The target is a DUF1330 domain-containing protein from Burkholderiaceae.

Target sequence: MVAYVVVEVDVHDPIPFGEYRRLGVPTISQYGGRVLARSDDALTLEGEWHPRRIVVLEFADLDTARRWHASAEYQAARKIRLPVSNTRTVAFAGL

Starting binder: MSEEERRRREGRRLFASVLRSLRIARSLVKDGYVEIAYRFYEGVYDYAEEKKREEEGVDEETVRELARLLRQLERMRRELERMRQ

Co-folded model of the target and the binder:
């Protein structure tokens, strides 16, 4: 059952954050995932939700998404973005 | 805002960002993430070198400050290389 990861991120410093992406994005495909969407221009249709950037990832299943996020490779890259962004991330199973 | 004021502000932002990135790299090394610290540092160094060459984007004072910072980054690069042996 396919799983999705939704990331909401506010980038404070794009230079180190860009390096985080360069080093961290390859870990997604290393775990068989892919980036489905990325937008800095989300349209609020209802409610008080105005994300600066939204990213949607896809993985083969929820366990794989969990293993990717907890992986040594991704966690090392993640340490670059922590001081220069605010991030909220959820994963869930598809239908 | 004048073009020169914009360049100065852009230069200060770049300088602050490179300094912050140096702190992040040092923190990674302190925590034992030497290989990713090296790769992260390389990316920041290459970016800073590119911006130093683009005289249109920064003023002369900022170019000099970036040169100082790049020397500091180069010393860190050598330290990381020794650790990777």
């Amino acid at each position: 059952m396919v799983a999705y990861v939704v990331v909401e991120v506010d980038v404070h410093d794009p230079i180190p954050f860009g390096e985080y992406r360069r080093l961290g994005v390859p870990t997604i495909s290393q775990y068989g995932g892919r980036v489905l969407a990325r937008s800095d221009d989300a349209l609020t249709l209802e409610g008080e939700w105005h994300p600066r950037r939204i990213v949607v990832l896809e993985f083969a299943d929820l366990d794989t998404a969990r293993r990717w996020h907890a992986s040594a490779e991704y966690q090392a890259a993640r340490k670059i973005r922590l001081p220069v962004s605010n991030t909220r991330t959820v994963a869930f199973a598809g239908l | 805002m004048s073009e020169e004021e914009r360049r100065r502000r852009e230069g200060r932002r770049l300088f602050a960002s490179v300094l912050r990135s140096l702190r992040i790299a040092r923190s990674l090394v302190k925590d034992g993430y030497v290989e990713i610290a090296y790769r992260f540092y390389e990316g920041v160094y290459d970016y800073a070198e590119e911006k130093k060459r683009e005289e249109e984007g920064v003023d002369e004072e900022t170019v000099r400050e970036l040169a100082r910072l790049l020397r500091q980054l180069e010393r860190m690069r050598r330290e990381l290389e020794r650790m990777r042996q």

Every structure and outcome here is computed, and nothing rests on measured binding.

## Trial 1: position 41

Binder Tyr41, in helix 2, has no steady contact with the target. Is p.Tyr41Val predicted to outperform the starting design?

Result: Yes, and it becomes the current lead. Valine makes no steady contact either, so the contacts do not explain the gain.

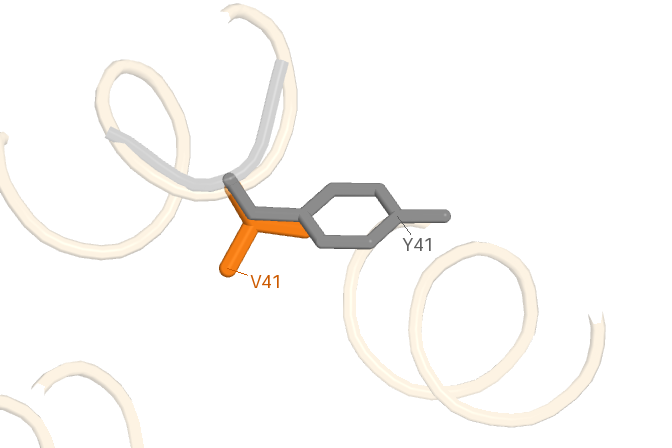
The p.Tyr41Val site, with the old side chain gray and the new one orange; target residues, blue in close-ups, are too distant to appear. These views use one predicted model apiece and draw its polar contacts as dashes; the text goes by what most predictions agree on, which may be fewer bonds.

## Trial 2: positions 28 and 33

Binder Leu28, in helix 1, rests against target Lys79 and Ile80, and the binder's loop residue Tyr33 against target Ala76 and Lys79. Is any binding penalty expected from p.Leu28Phe/p.Tyr33Arg?

Result: Yes, a large one. Phenylalanine keeps both contacts, but arginine leaves target Ala76 and brings its positive charge near Lys79. Binder Ile24 and Ile36 also lose some packing. Repulsion and crowding may both contribute.

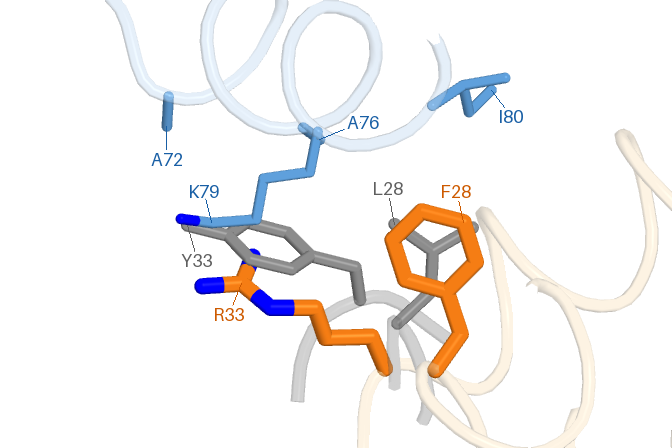
p.Leu28Phe/p.Tyr33Arg beside target Ala76, Lys79 and Ile80.

## Trial 3: positions 21 and 33

Binder Ser21, in helix 1, grazes target Pro16, while binder Tyr33 meets target Ala76 and Lys79. What is the verdict on p.Ser21Leu/p.Tyr33Ile?

Result: Unfavourable; predicted binding drops sharply. The variant cannot be placed reliably on the target, so the cause stays open.

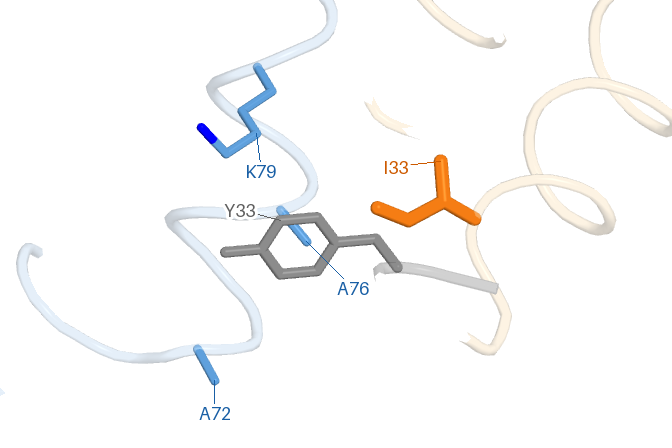
p.Tyr33Ile overlaid on the earlier pose, with target Ala72, Ala76 and Lys79.

## Trial 4: position 17

Binder Ser17, in helix 1, hydrogen-bonds to Asp13 in a target loop. Does p.Ser17His make a better or a worse binder?

Result: A worse one, as modelled. Histidine keeps the hydrogen bond and presses against target Asp13 and Ile15, but binder Ile36 loses target Ile80. The larger ring may shift how the binder sits.

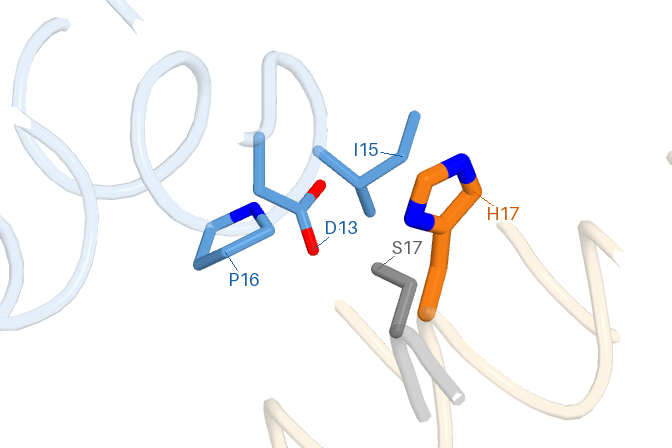
p.Ser17His beside target Asp13, Ile15 and Pro16.

## Trial 5: positions 31 and 33

Binder Asp31, in helix 1, only brushes target Lys79, and binder Tyr33 lies against target Ala76 and Lys79. Which is predicted to bind more strongly, p.Asp31Lys/p.Tyr33His or the current lead?

Result: The variant, and both mutations carry forward. Lysine lies along target Lys79, and histidine keeps tyrosine's partners. The smaller ring may fit more easily, but neither mutation is tested alone.

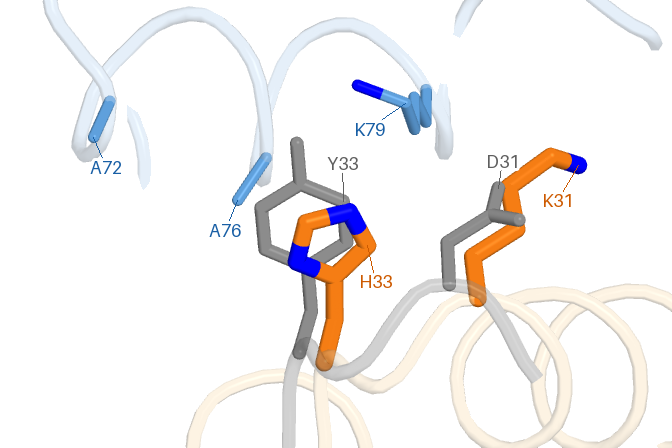
p.Asp31Lys/p.Tyr33His beside target Ala72, Ala76 and Lys79.

## Trial 6: position 39

Binder Arg39, in helix 2, has a backbone hydrogen bond with target Arg22 and touches target Leu23. Is p.Arg39Glu a poorer binder than the current lead?

Result: Yes, it is predicted to be far poorer. The binder docks differently, with glutamate just grazing target Ile80. The shorter, acidic side chain may be a poor substitute against nonpolar Leu23.

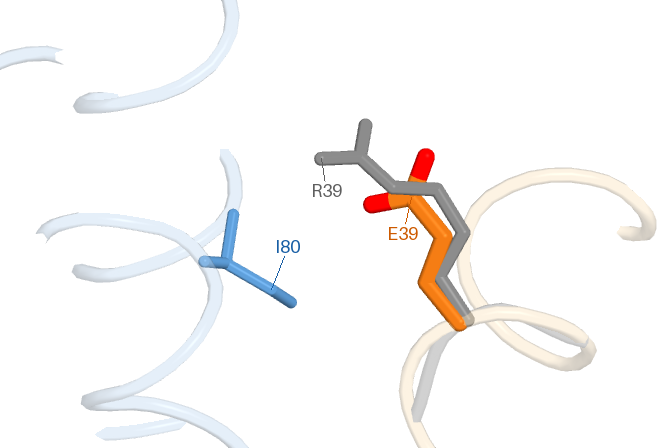
p.Arg39Glu near target Ile80, with the earlier binder overlaid on the variant's pose.

## Trial 7: positions 33 and 36

Binder His33 touches target Ala76 and Lys79. Binder Ile36, in helix 2, nestles among target Leu23, Ala76, Ala77 and Ile80. Is p.His33Phe/p.Ile36Leu expected to outperform the current lead?

Result: No, it underperforms. Phenylalanine preserves histidine's contacts, but leucine misses target Ala77. Isoleucine's branching may suit this hydrophobic patch better, though either mutation could be responsible.

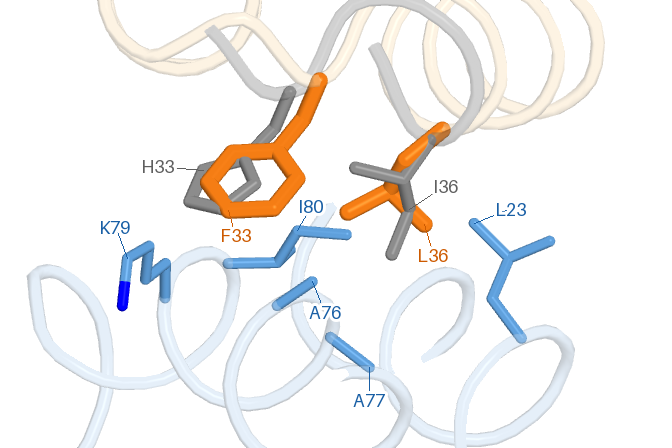
p.His33Phe/p.Ile36Leu beside target Leu23, Ala76, Ala77, Lys79 and Ile80.

## Trial 8: positions 31 and 55

Binder Lys31 rests on target Lys79, while binder Glu55, in helix 2, has no steady target contact. Is any binding penalty predicted for p.Lys31Asp/p.Glu55Leu?

Result: None; it is a gain, and this becomes the current lead. The restored aspartate now forms a salt bridge with target Lys79, while leucine makes no lasting contact. Pairing opposite charges plausibly helps, although binder Leu55 may contribute indirectly.

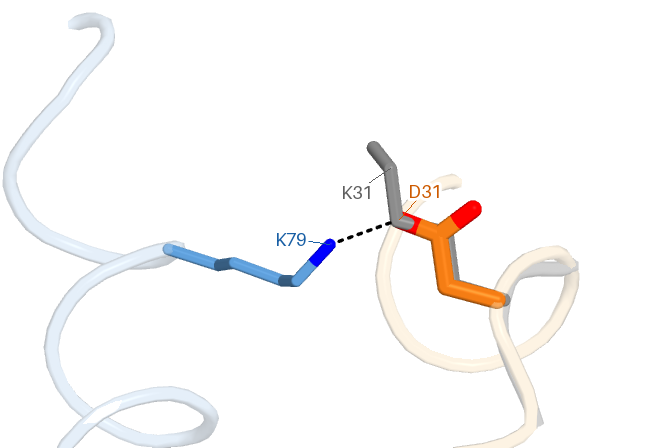
p.Lys31Asp beside target Lys79.

## Trial 9: positions 17 and 36

Binder Ser17 hydrogen-bonds to target Asp13 and touches Ile15, while binder Ile36 fills the hydrophobic patch. What verdict does p.Ser17Asn/p.Ile36Val earn?

Result: Unfavourable; computed binding falls steeply. Asparagine touches target Asp13, Ile15 and Pro16, but its hydrogen bond goes to the Ile15 backbone. Valine reaches only target Ala76. Both the redirected bond and the thinner packing could matter.

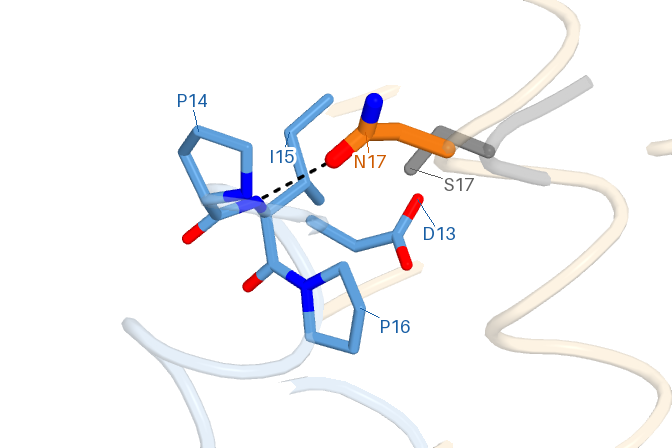
p.Ser17Asn beside target Asp13, Ile15 and Pro16.

## Trial 10: positions 28 and 40

Binder Leu28 touches target Ile80, and binder Phe40, in helix 2, spans target Pro16, Glu19 and Ile80. Does p.Leu28Arg/p.Phe40Leu improve or worsen the binder?

Result: It greatly worsens predicted binding. Neither new residue reaches target Ile80, and arginine sits against the positive Lys79. Binder Asp31 loses its salt bridge, and binder His33 and Ile36 lose some packing. Charge repulsion probably compounds the reduced hydrophobic cover.

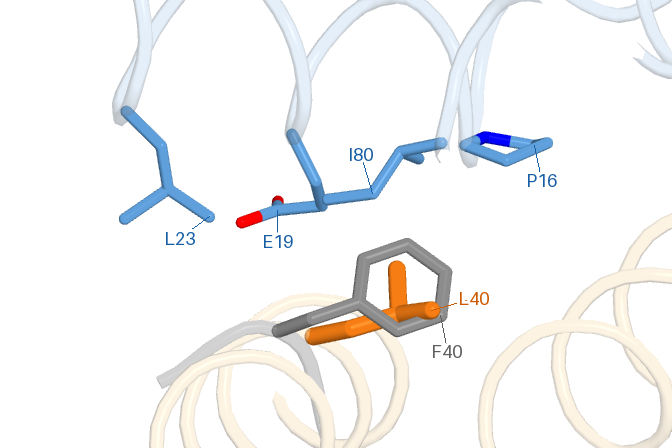
p.Phe40Leu beside target Pro16, Glu19, Leu23 and Ile80.

## Trial 11: positions 17 and 44

Binder Ser17 engages target Asp13 and Ile15, and binder Val44, in helix 2, skims target Glu19. Which should bind more strongly, p.Ser17Asn/p.Val44His or the current lead?

Result: The current lead, by a wide predicted margin. No dependable bound arrangement emerges, so contacts offer no explanation. Binder Asn17, shared with trial 9, is a suspect.

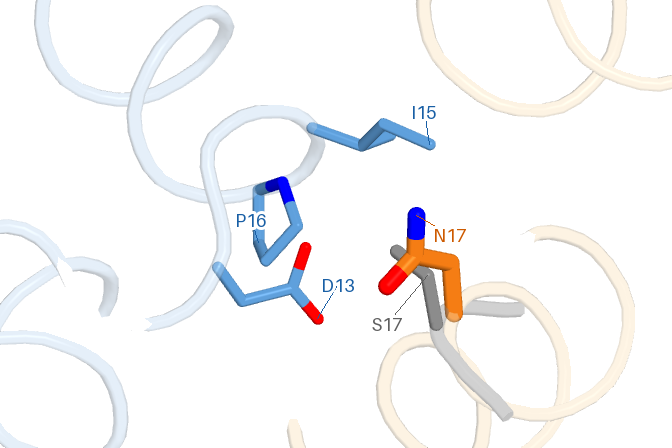
p.Ser17Asn overlaid on the earlier pose, with target Asp13, Ile15 and Pro16.

## Trial 12: positions 31 and 36

Binder Asp31 pairs with target Lys79, and binder Ile36 covers the hydrophobic patch. Is p.Asp31Gly/p.Ile36Val a poorer binder than the current lead?

Result: No, it is modelled as about equivalent, and the lead stays. The salt bridge disappears and valine touches only target Ala76, a tolerance the contacts do not explain. This suggests that asparagine is the larger problem in trial 9.

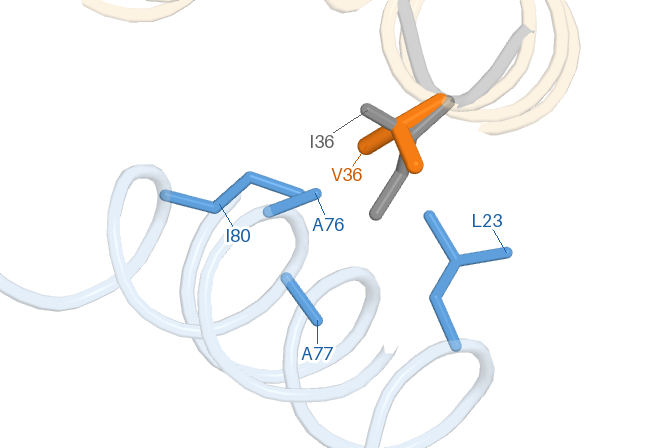
p.Ile36Val beside target Leu23, Ala76, Ala77 and Ile80.

## Trial 13: positions 28 and 31

Binder Leu28 leans on target Ile80, and binder Asp31 bridges to target Lys79. Does p.Leu28Phe/p.Asp31Ile carry a predicted penalty?

Result: Yes, a heavy one. Phenylalanine touches target Lys79 and Ile80, isoleucine finds no steady partner, and binder Ile24, His33 and Ile36 lose some packing. Since trial 12 tolerates losing the salt bridge, the bulky ring may be nudging its neighbours away, as in trial 2.

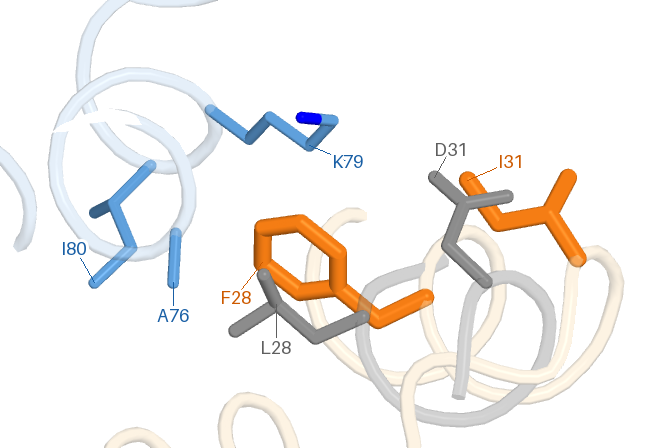
p.Leu28Phe/p.Asp31Ile beside target Ala76, Lys79 and Ile80.

## Trial 14: position 17

Binder Ser17 lies against target Ile15 and hydrogen-bonds to Asp13. What is the verdict on p.Ser17Lys?

Result: Unfavourable; expected binding is much weaker. Lysine touches target Asp13 but forms neither a hydrogen bond nor a salt bridge. Despite its complementary charge, it is probably too long for this spot.

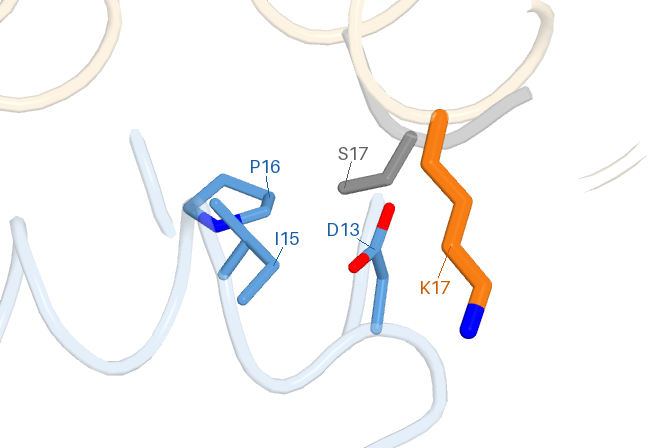
p.Ser17Lys beside target Asp13, Ile15 and Pro16.

## Trial 15: positions 36 and 39

Binder Ile36 occupies the hydrophobic patch, and binder Arg39 meets target Arg22 and Leu23. Does p.Ile36Phe/p.Arg39Ile give a better or a worse binder?

Result: A far worse one, by prediction. Isoleucine retains the backbone hydrogen bond and the contact with target Leu23, and removes a like charge near Arg22. Phenylalanine loses target Ile80, hinting at a poor fit, though the two effects are not separated.

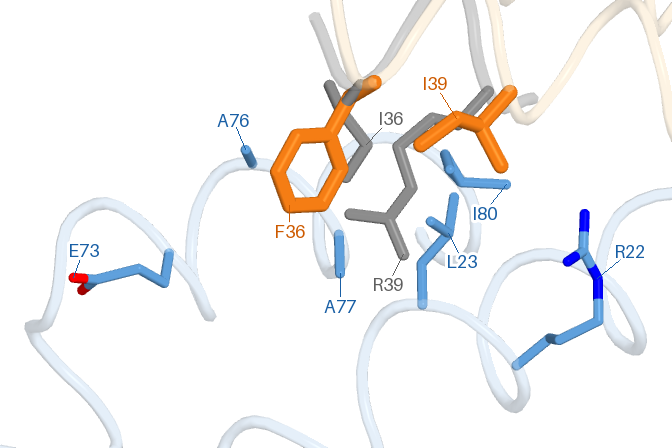
p.Ile36Phe/p.Arg39Ile beside target Arg22, Leu23, Ala76, Ala77 and Ile80.

## Trial 16: position 33

Binder His33 sits against target Ala76 and Lys79. Which is computed to bind more strongly, p.His33Leu or the current lead?

Result: Neither; they look equivalent, and histidine stays. Leucine keeps both contacts, suggesting that this loop position does not need a ring.

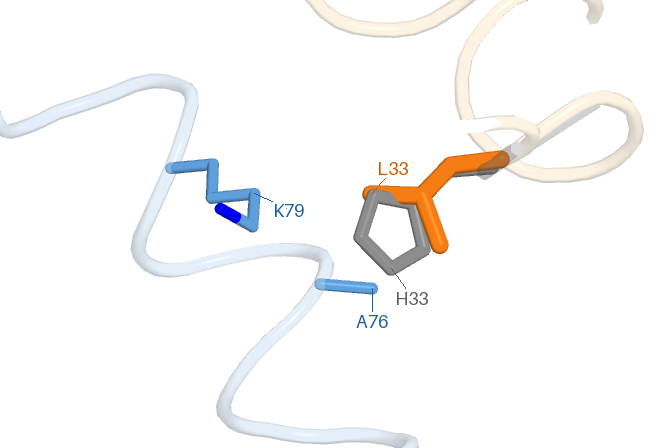
p.His33Leu beside target Ala76 and Lys79.

## Trial 17: positions 72 and 83

Binder Gln72 and Met83, in helix 3, have no steady target contacts. Is p.Gln72Leu/p.Met83Ala a poorer binder than the current lead?

Result: No, predicted binding is comparable, and the lead is unchanged. Neither replacement engages the target, which may explain the flat outcome.

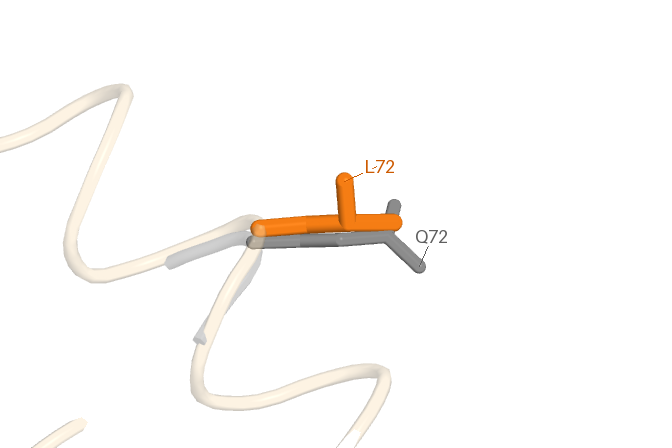
p.Gln72Leu, with no target residue near enough to draw.

## Trial 18: positions 36 and 40

Binder Ile36 sits in the hydrophobic patch, and binder Phe40 covers target Pro16, Glu19 and Ile80. Is p.Ile36Phe/p.Phe40Met predicted to outperform the current lead?

Result: No, it underperforms. Phenylalanine trades target Ile80 for Glu73, and methionine loses target Pro16. Binder Val44 gains a contact with target Ile15, apparently too little to compensate.

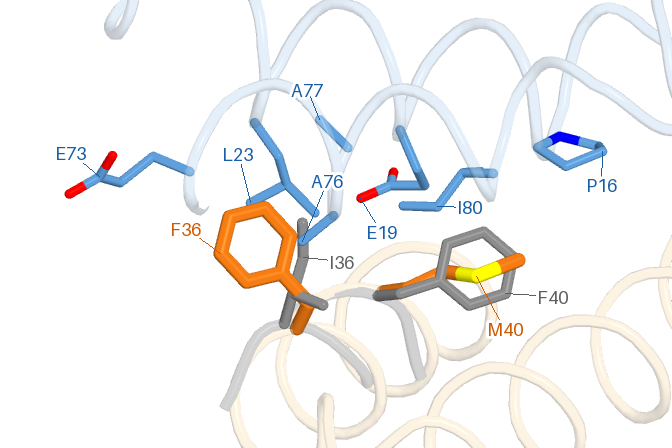
p.Ile36Phe/p.Phe40Met beside target Pro16, Glu19, Leu23, Glu73 and Ile80.

## The best design

The trial 8 variant ranks highest, with predicted binding far better than the starting design's. It carries p.Tyr33His/p.Tyr41Val/p.Glu55Leu, position 31 having returned to aspartate.

Final binder: MSEEERRRREGRRLFASVLRSLRIARSLVKDGHVEIAYRFVEGVYDYAEEKKRELEGVDEETVRELARLLRQLERMRRELERMRQ

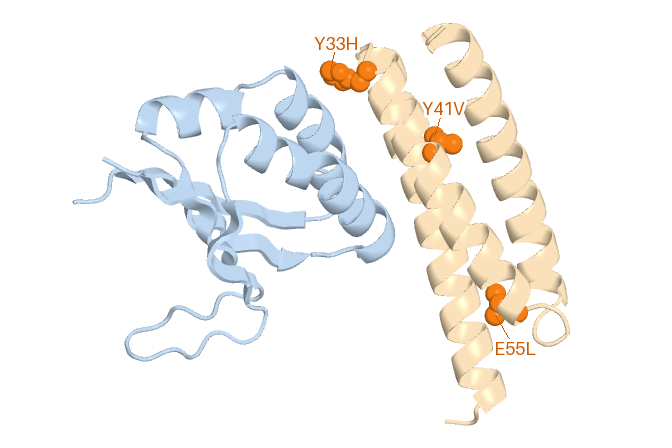
The final complex, with the target pale blue, the binder pale orange and side chains that differ from the start as orange spheres.

## What this target wants

The predictions favour a closely fitted hydrophobic centre, with binder Ile24, Leu28, Ile36 and Phe40 surrounding target Ile80. Aliphatic side chains are preferred at 28 and 36, and phenylalanine at 40, although this evidence comes from paired mutations.

Near target Asp13, they favour a small hydrogen-bonding serine at binder position 17. Binder Arg20 adds a salt bridge to that aspartate and binder Tyr47 covers target Ile15, though neither is varied. Arginine is favoured at binder position 39 despite nearby target Arg22. Beside target Lys79, binder position 33 accepts histidine or leucine, and Asp31 supplies a salt bridge that appears dispensable.

The predictions argue against larger residues at binder position 17, phenylalanine at 28 or 36, glutamate at 39, and arginine at 28 or 33, where it faces the positive charge of target Lys79.